Biochemist: The target is a Corynebacterium sodium:proton antiporter, or possibly one domain of it.

Target sequence: MNALLYVPWLIKEIVVSAVSLAASALKPRTGFDPVVVNYPLRVRGQWQIFWFSTSITVTPGTLSLGLREPERPGDPTILLVQAVHGSDPRQVIEDLADMEGRLAPSVRDQELLLADDYFRRVS

Starting minibinder: SLKKLQSFQNALTKKITEFAIAVAEGDDEKADELLEEIKEIANEVLEAAKKDDDSEESFDDGSAMMNLILTALEVQKEAAKKLDDDHN

Modelled complex:
Amino acid sequence: MNALLYVPWLIKEIVVSAVSLAASALKPRTGFDPVVVNYPLRVRGQWQIFWFSTSITVTPGTLSLGLREPERPGDPTILLVQAVHGSDPRQVIEDLADMEGRLAPSVRDQELLLADDYFRRVS
Amino acid sequence: SLKKLQSFQNALTKKITEFAIAVAEGDDEKADELLEEIKEIANEVLEAAKKDDDSEESFDDGSAMMNLILTALEVQKEAAKKLDDDHN
């Protein structure tokens, strides 16, 4: 029952993120530092990828931009994610990995195959 | 395949982004229109999941996830409206 545990957690994350983003918008200096990360998916199922991507887009402050197919067998599918609070791109990756592991607990312990050039600043 | 899911993702992303802009601008009528369009896309997604014999994530899980997404968007709209009211 992955939805039984995941859905309440995601509702909480969306509310927290919405409040955080609204509060940041009210301050004169917000720390917005947008980044796009190349997130290496651990999930392989078509619907797992769909639900993960959709979860990201509905969470305020993050947006799923699309998928990049693997170049070789065994390479991960890459999910392109824009995050508005990207001052620490590694933290963005870790937060996404936490979300993916909550969606699909079976991949929680899998190695995240993160490339050295996994992010770029949006400026 | 991934092409069909990418088409659904692109449609949802576009409408959710437009919805977020309408909410930020305080355009409640536009936000309501976009939410209805998102519900239409959601129904198409659920129909595709129902017909897909390869959906191991079960149709019941997909329906619960889509209802969560729609509820989350409604909560975001209501929260933005309440913040505007408090500033009056």
């Amino acid at each position: 029952m992955n939805a039984l545990l995941y859905v309440p957690w995601l509702i909480k994350e969306i509310v927290v993120s919405a409040v955080s983003l609204a509060a940041s918008a009210l301050k004169p200096r917000t720390g917005f530092d947008p980044v796009v990360v190349n997130y290496p998916l651990r999930v392989r199922g078509q619907w797992q990828i769909f639900w993960f991507s959709t979860s990201i887009t509905v969470t305020p402050g993050t947006l799923s931009l699309g998928l990049r197919e693997p170049e070789r067998p065994g390479d991960p599918t890459i999910l392109l994610v824009q995050a508005v609070h990207g001052s620490d791109p590694r933290q963005v990756i870790e937060d996404l990995a936490d979300m993916e592991g909550r969606l699909a607990p079976s991949v929680r312990d899998q190695e995240l195959l993160l490339a050295d050039d996994y992010f770029r600043r949006v400026s | 395949s991934l092409k069909k899911l990418q088409s659904f993702q692109n449609a949802l992303t576009k409408k959710i982004t437009e919805f977020a802009i309408a909410v930020a601008e305080g355009d409640d009528e536009k936000a309501d229109e976009l939410l209805e369009e998102i519900k239409e896309i959601a129904n198409e997604v659920l129909e595709a999941a129902k017909k897909d014999d390869d959906s191991e994530e079960s149709f019941d899980d997909g329906s619960a996830m889509m209802n969560l997404i729609l509820t989350a968007l409604e909560v975001q709209k209501e929260a933005a409206k309440k913040l505007d009211d408090d500033h009056n």

What is the site like?

Structural biologist: It is largely helical and hydrophobic, including the target's Trp47, Phe50 and Trp51. Every structure and binding change here is computed, not measured.

Biochemist: How do the binder swaps T13Y and D52V affect complex formation?

Structural biologist: It is predicted to be strongly disfavoured. Thr13 in helix 1 packs against target Thr57 and Leu63, and loop residue Asp52 hydrogen-bonds to target Trp47. Tyrosine may crowd its site, and valine cannot make that bond, but the variant has no reliable pose to inspect.

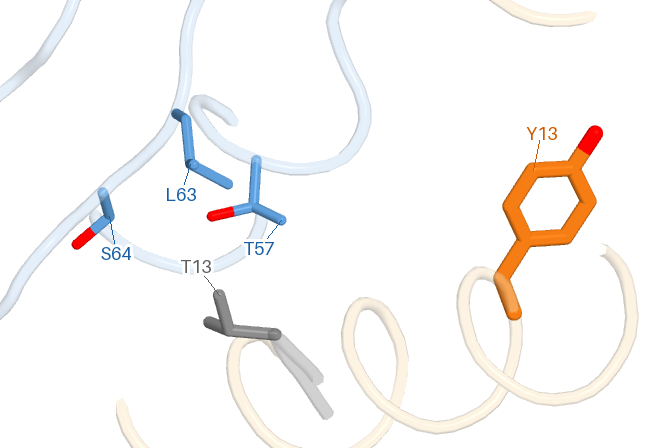
T13Y laid onto the earlier pose near Thr57, Leu63 and Ser64, with the old side chain gray, the new orange and target residues blue. Dashes in these pictures mark polar contacts in a single prediction; the discussion ignores those that don't recur across predictions.

Biochemist: Would G62A be preferred over the baseline, our best design so far?

Structural biologist: Yes, it is predicted to bind better and becomes the baseline. Gly62 in helix 3 only grazes target Trp51, whereas alanine packs against it. The added methyl probably fills a small gap and may steady the helix.

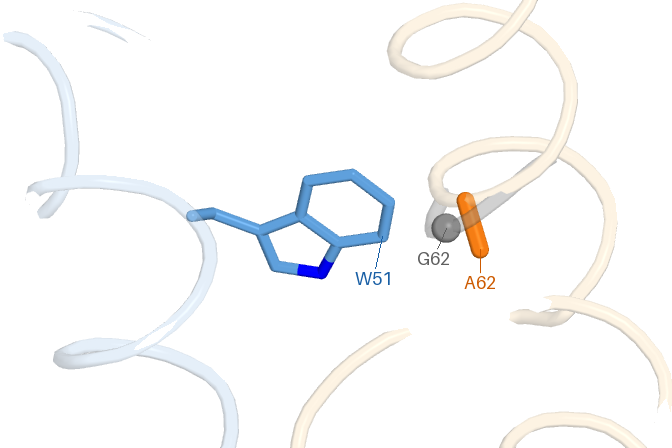
G62A beside target Trp51.

Biochemist: Is binding gained or reduced with L83I?

Structural biologist: Neither; predicted binding is about the same, so we keep leucine. Neither isomer makes lasting target contact from this end of helix 3.

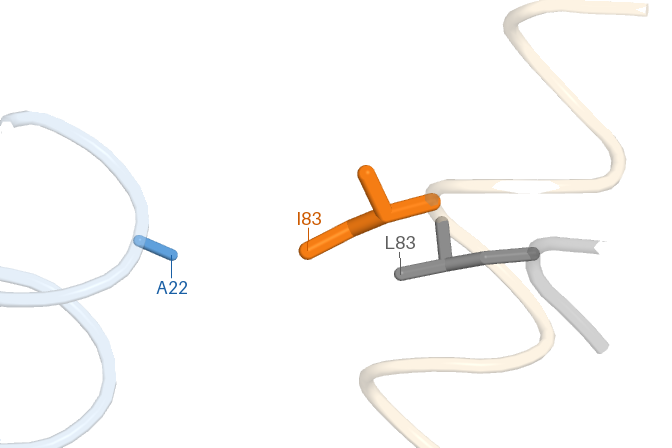
L83I with target Ala22.

Biochemist: Would you expect E56H to help?

Structural biologist: No, modelled engagement seems unaffected, and glutamate stays. In this pose, neither side chain holds onto the target from the loop.

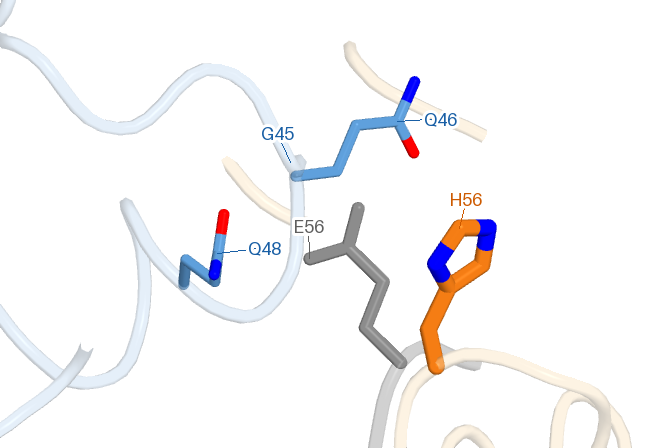
E56H with target Gly45, Gln46 and Gln48.

Biochemist: What consequence do E56D and A62V have?

Structural biologist: Predicted binding becomes weaker, so both are dropped. Asp56 merely brushes target Gly45. Val62 still meets target Trp51, but binder Ala48 loses target Trp47. Branched valine may be too bulky where alanine fits, though neither swap is isolated.

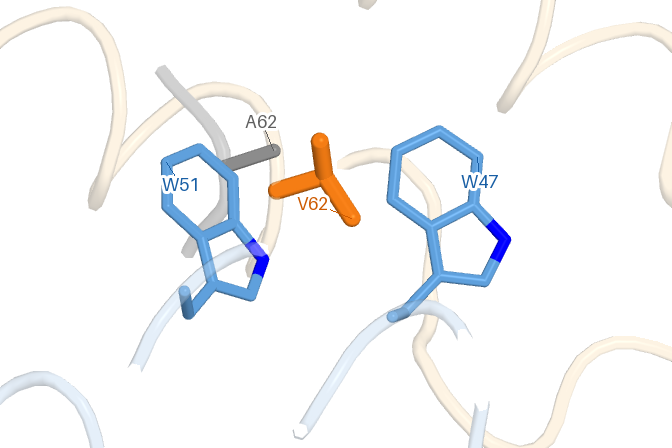
A62V beside target Trp47 and Trp51.

Biochemist: Predict the effect of L5P with V75L.

Structural biologist: Complex formation is predicted to be favoured, and both join the baseline. Pro5 keeps leucine's contacts with target Gln46 and Trp47 and adds Phe50; helices often tolerate proline near their start. Position 75 in helix 3 has no stable contact either way. Binder Leu2 and Thr13 lose contacts, so the gain is only partly explained.

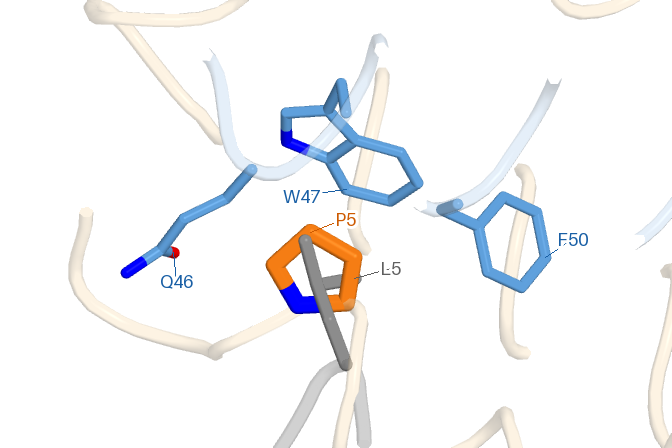
L5P with target Gln46, Trp47 and Phe50.

Biochemist: Would the K4Y, E57L variant be preferred?

Structural biologist: No, the baseline is predicted to bind far better and stays. Tyr4 in helix 1 loses lysine's faint touch on target Gln46. In the loop, Leu57 keeps contact with target Met1 and packs against Trp51, but cannot replace glutamate's hydrogen bond to that tryptophan, plausibly part of the cost.

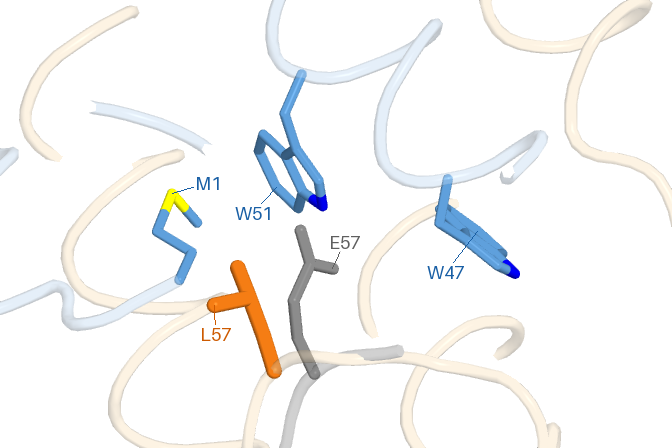
E57L with target Met1, Trp47 and Trp51.

Biochemist: Is binding gained or reduced with L68G and Q76E?

Structural biologist: Gained, by a large predicted margin, and both helix 3 swaps are kept. Leu68 packs against target Val7, Leu10 and Ile11, while glycine only skims Val7 and Ile11. Residue 76 trades a hydrogen bond to target Val58's backbone for packing on Ile14. In the binder's loop, Ser55 now meets target Trp47, and Glu56 bonds to target Gln48's backbone. Shedding bulk may let the binder settle differently, but the credit belongs to the pair.

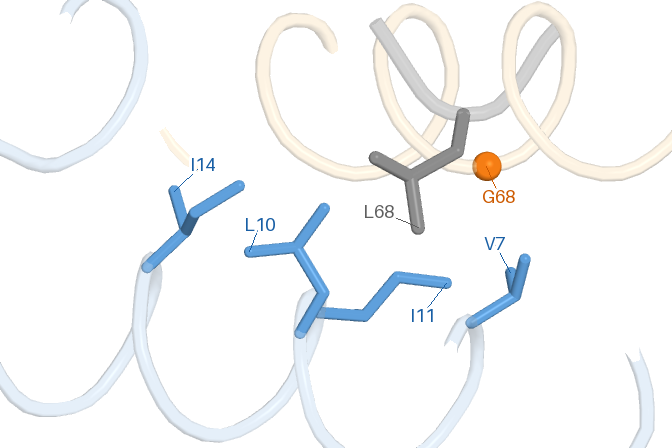
L68G with target Val7, Leu10, Ile11 and Ile14.

Biochemist: Should L12F with D52Y help engagement?

Structural biologist: No, they are expected to hinder it, and neither is kept. Phe12 in helix 1 retains target Phe50 and adds Thr54. Tyr52 packs against target Trp47 without aspartate's hydrogen bond, and binder Ser55 and Glu56 lose contacts. Extra aromatic surface apparently fails to compensate for a disturbed loop.

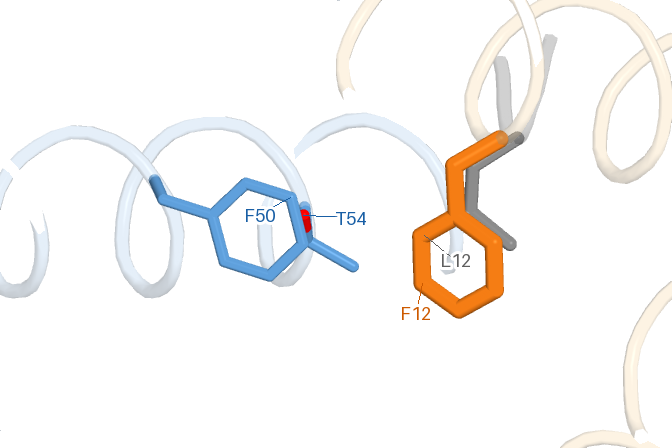
L12F beside target Phe50 and Thr54.

Biochemist: What do D52K and E56K do to binding?

Structural biologist: It weakens in the prediction, so the baseline stands. Lys52 lies against target Trp47 but cannot accept its hydrogen bond. Glu56 by now touches target Gly45 and bonds to the backbone of Trp47 and Gln48; lysine loses all that. Position 56 may matter more in this pose than when histidine was tolerated.

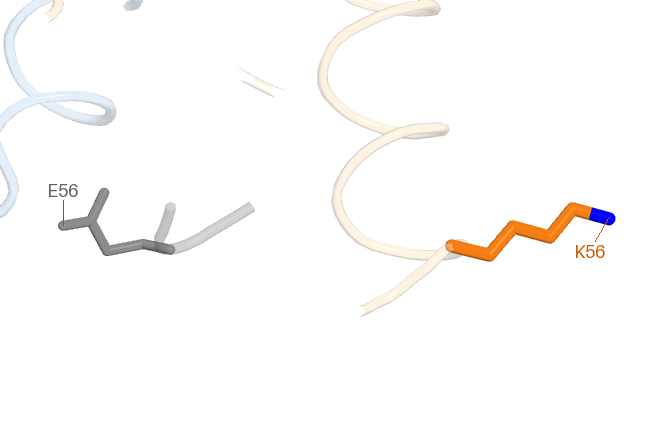
E56K, with the old binder laid onto the new pose and no target residue close enough to draw.

Biochemist: How does complex formation fare with M65W and M66L?

Structural biologist: It is predicted to be strongly disfavoured, so both helix 3 methionines stay. Trp65 keeps target Tyr6, Val7 and Trp51 but exchanges Met1 for Thr54, while Leu66 still meets Trp51. Binder Glu56 and Ile69 lose contacts. Flexible methionines may fit around this target tryptophan better than rigid or branched replacements.

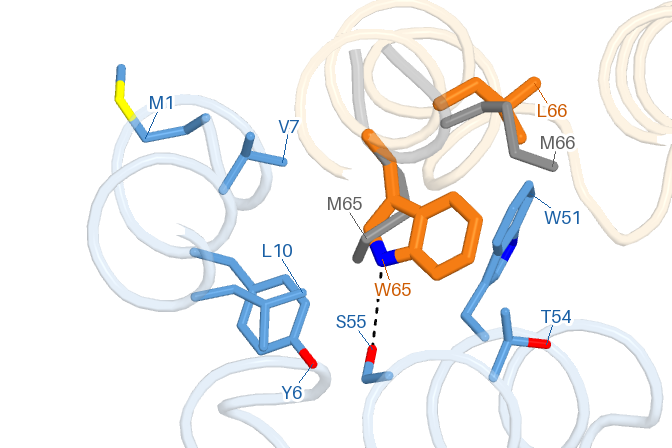
M65W and M66L amid target Met1, Tyr6, Val7, Leu10, Trp51, Thr54 and Ser55.

Biochemist: Would A20H with A72G be preferred?

Structural biologist: Yes, this variant is predicted to bind better and becomes the baseline. Ala20 in helix 1 has no lasting contact, but histidine hydrogen-bonds to the backbone of target Thr57 and Val58 and packs against Val58 and Pro60. Gly72 in helix 3 loosens alanine's contact with target Ile14, while binder Thr71 gains target Ile11. Histidine's bonds are an attractive explanation, though both swaps could contribute.

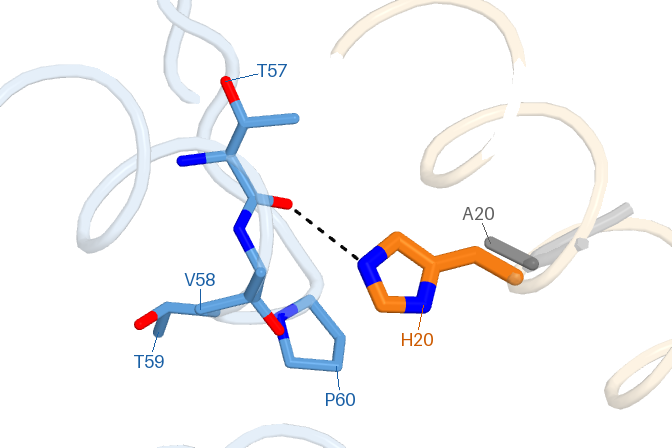
A20H with target Thr57, Val58, Thr59 and Pro60.

Biochemist: Is binding gained or reduced with V45M and L73Q?

Structural biologist: Reduced, as modelled, so both are dropped. Met45 in helix 2 adds target Trp51 to valine's Trp47 and Phe50, yet binder Ala48 and Ala49 lose Trp47, and Asp52 loses its bond there. The longer side chain may push them away. In helix 3, Gln73 still meets target Val58, but is a more polar partner than leucine.

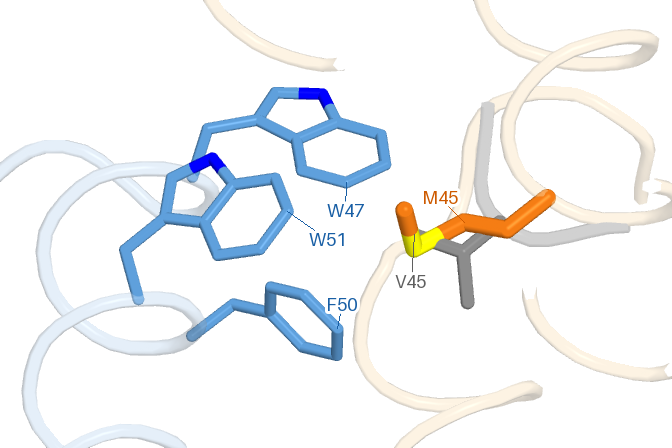
V45M with target Trp47, Phe50 and Trp51.

Biochemist: Would you expect S55W and T71F to help?

Structural biologist: No, they should hinder engagement, and the baseline stands. Trp55 adds target Trp51 to serine's Trp47 contact, while Phe71, like threonine, meets target Ile11. Binder Asp52 and Glu57 lose packing on those tryptophans, suggesting that the new bulk displaces useful neighbours.

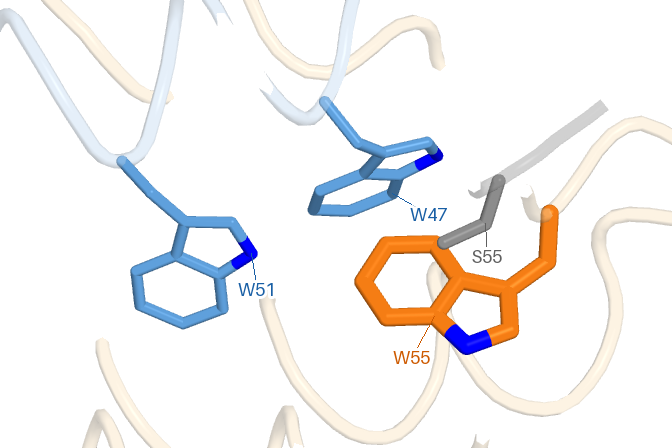
S55W beside target Trp47 and Trp51.

Biochemist: What follows from I16N and L46A?

Structural biologist: Predicted binding becomes much weaker, so neither is kept. Asn16 in helix 1 retains isoleucine's partners, target Thr57 and Val58, and bonds to Thr57's backbone, but binder His20 loses its own bond there. Position 46 has no steady target contact either way, though trimming it may loosen helix 2 within the binder's fold.

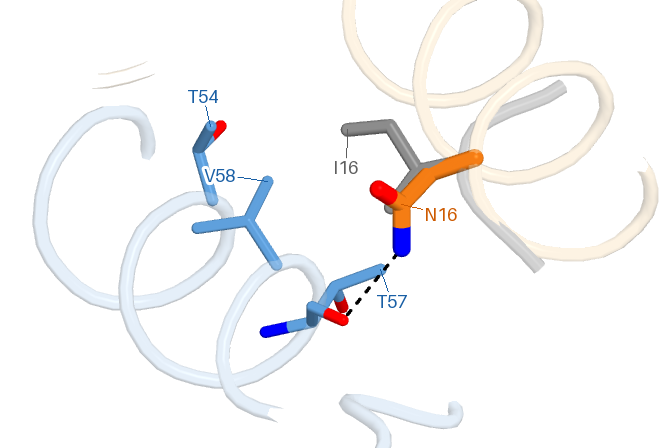
I16N with target Thr54, Thr57 and Val58.

Biochemist: What is the effect of K82A on complex formation?

Structural biologist: It is predicted to be essentially unaffected, and lysine stays. This helix 3 position has no stable target contact with either residue.

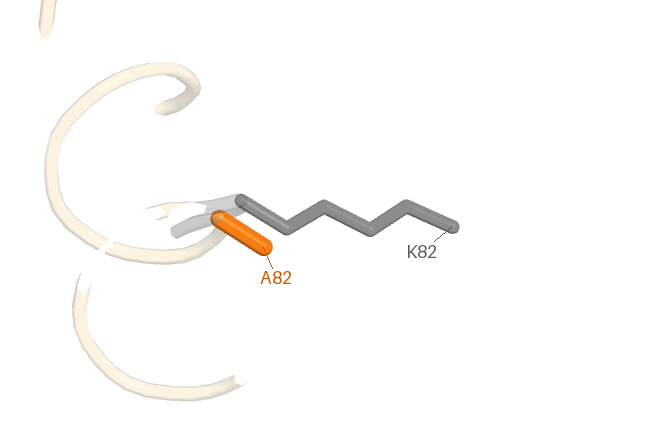
K82A, with no target residue close enough to draw.

Biochemist: Which design comes out best overall?

Structural biologist: The one carrying L5P, A20H, G62A, L68G, A72G, V75L and Q76E. It is predicted to bind far better than the start, with a confidently modelled interface.

Final sequence: SLKKPQSFQNALTKKITEFHIAVAEGDDEKADELLEEIKEIANEVLEAAKKDDDSEESFDDASAMMNGILTGLELEKEAAKKLDDDHN

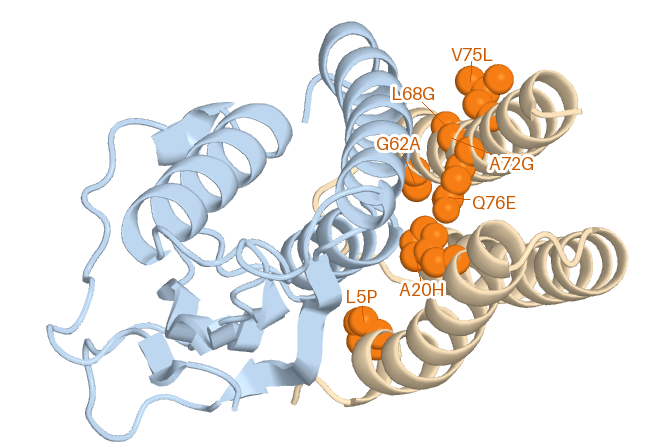
The final complex, with the target pale blue, the binder pale orange and side chains differing from the start as orange spheres.

Biochemist: So what does this target want?

Structural biologist: The predictions favour compact or flexible nonpolar side chains around its Trp47, Phe50 and Trp51: binder Pro5, Leu12, Val45, Ala48, Ala49, Ala62, Met65 and Met66. Target Val58 is covered by hydrophobic binder Ile16, Ile69 and Leu73, with His20 bonding to the backbone there. The binder's loop does best with acidic Asp52, Glu56 and Glu57, and a small Ser55. Glycines at binder positions 68 and 72 accompany predicted gains, and the nearby Thr71, Leu75 and Glu76 end up against target Ile11, Val15 and Ala18.

The predictions argue against extra bulk near the target's tryptophans, removing the loop's hydrogen-bond acceptors, or making binder positions 16 and 73 polar, though these lessons come from paired swaps. Judge each new contact by what its neighbours lose.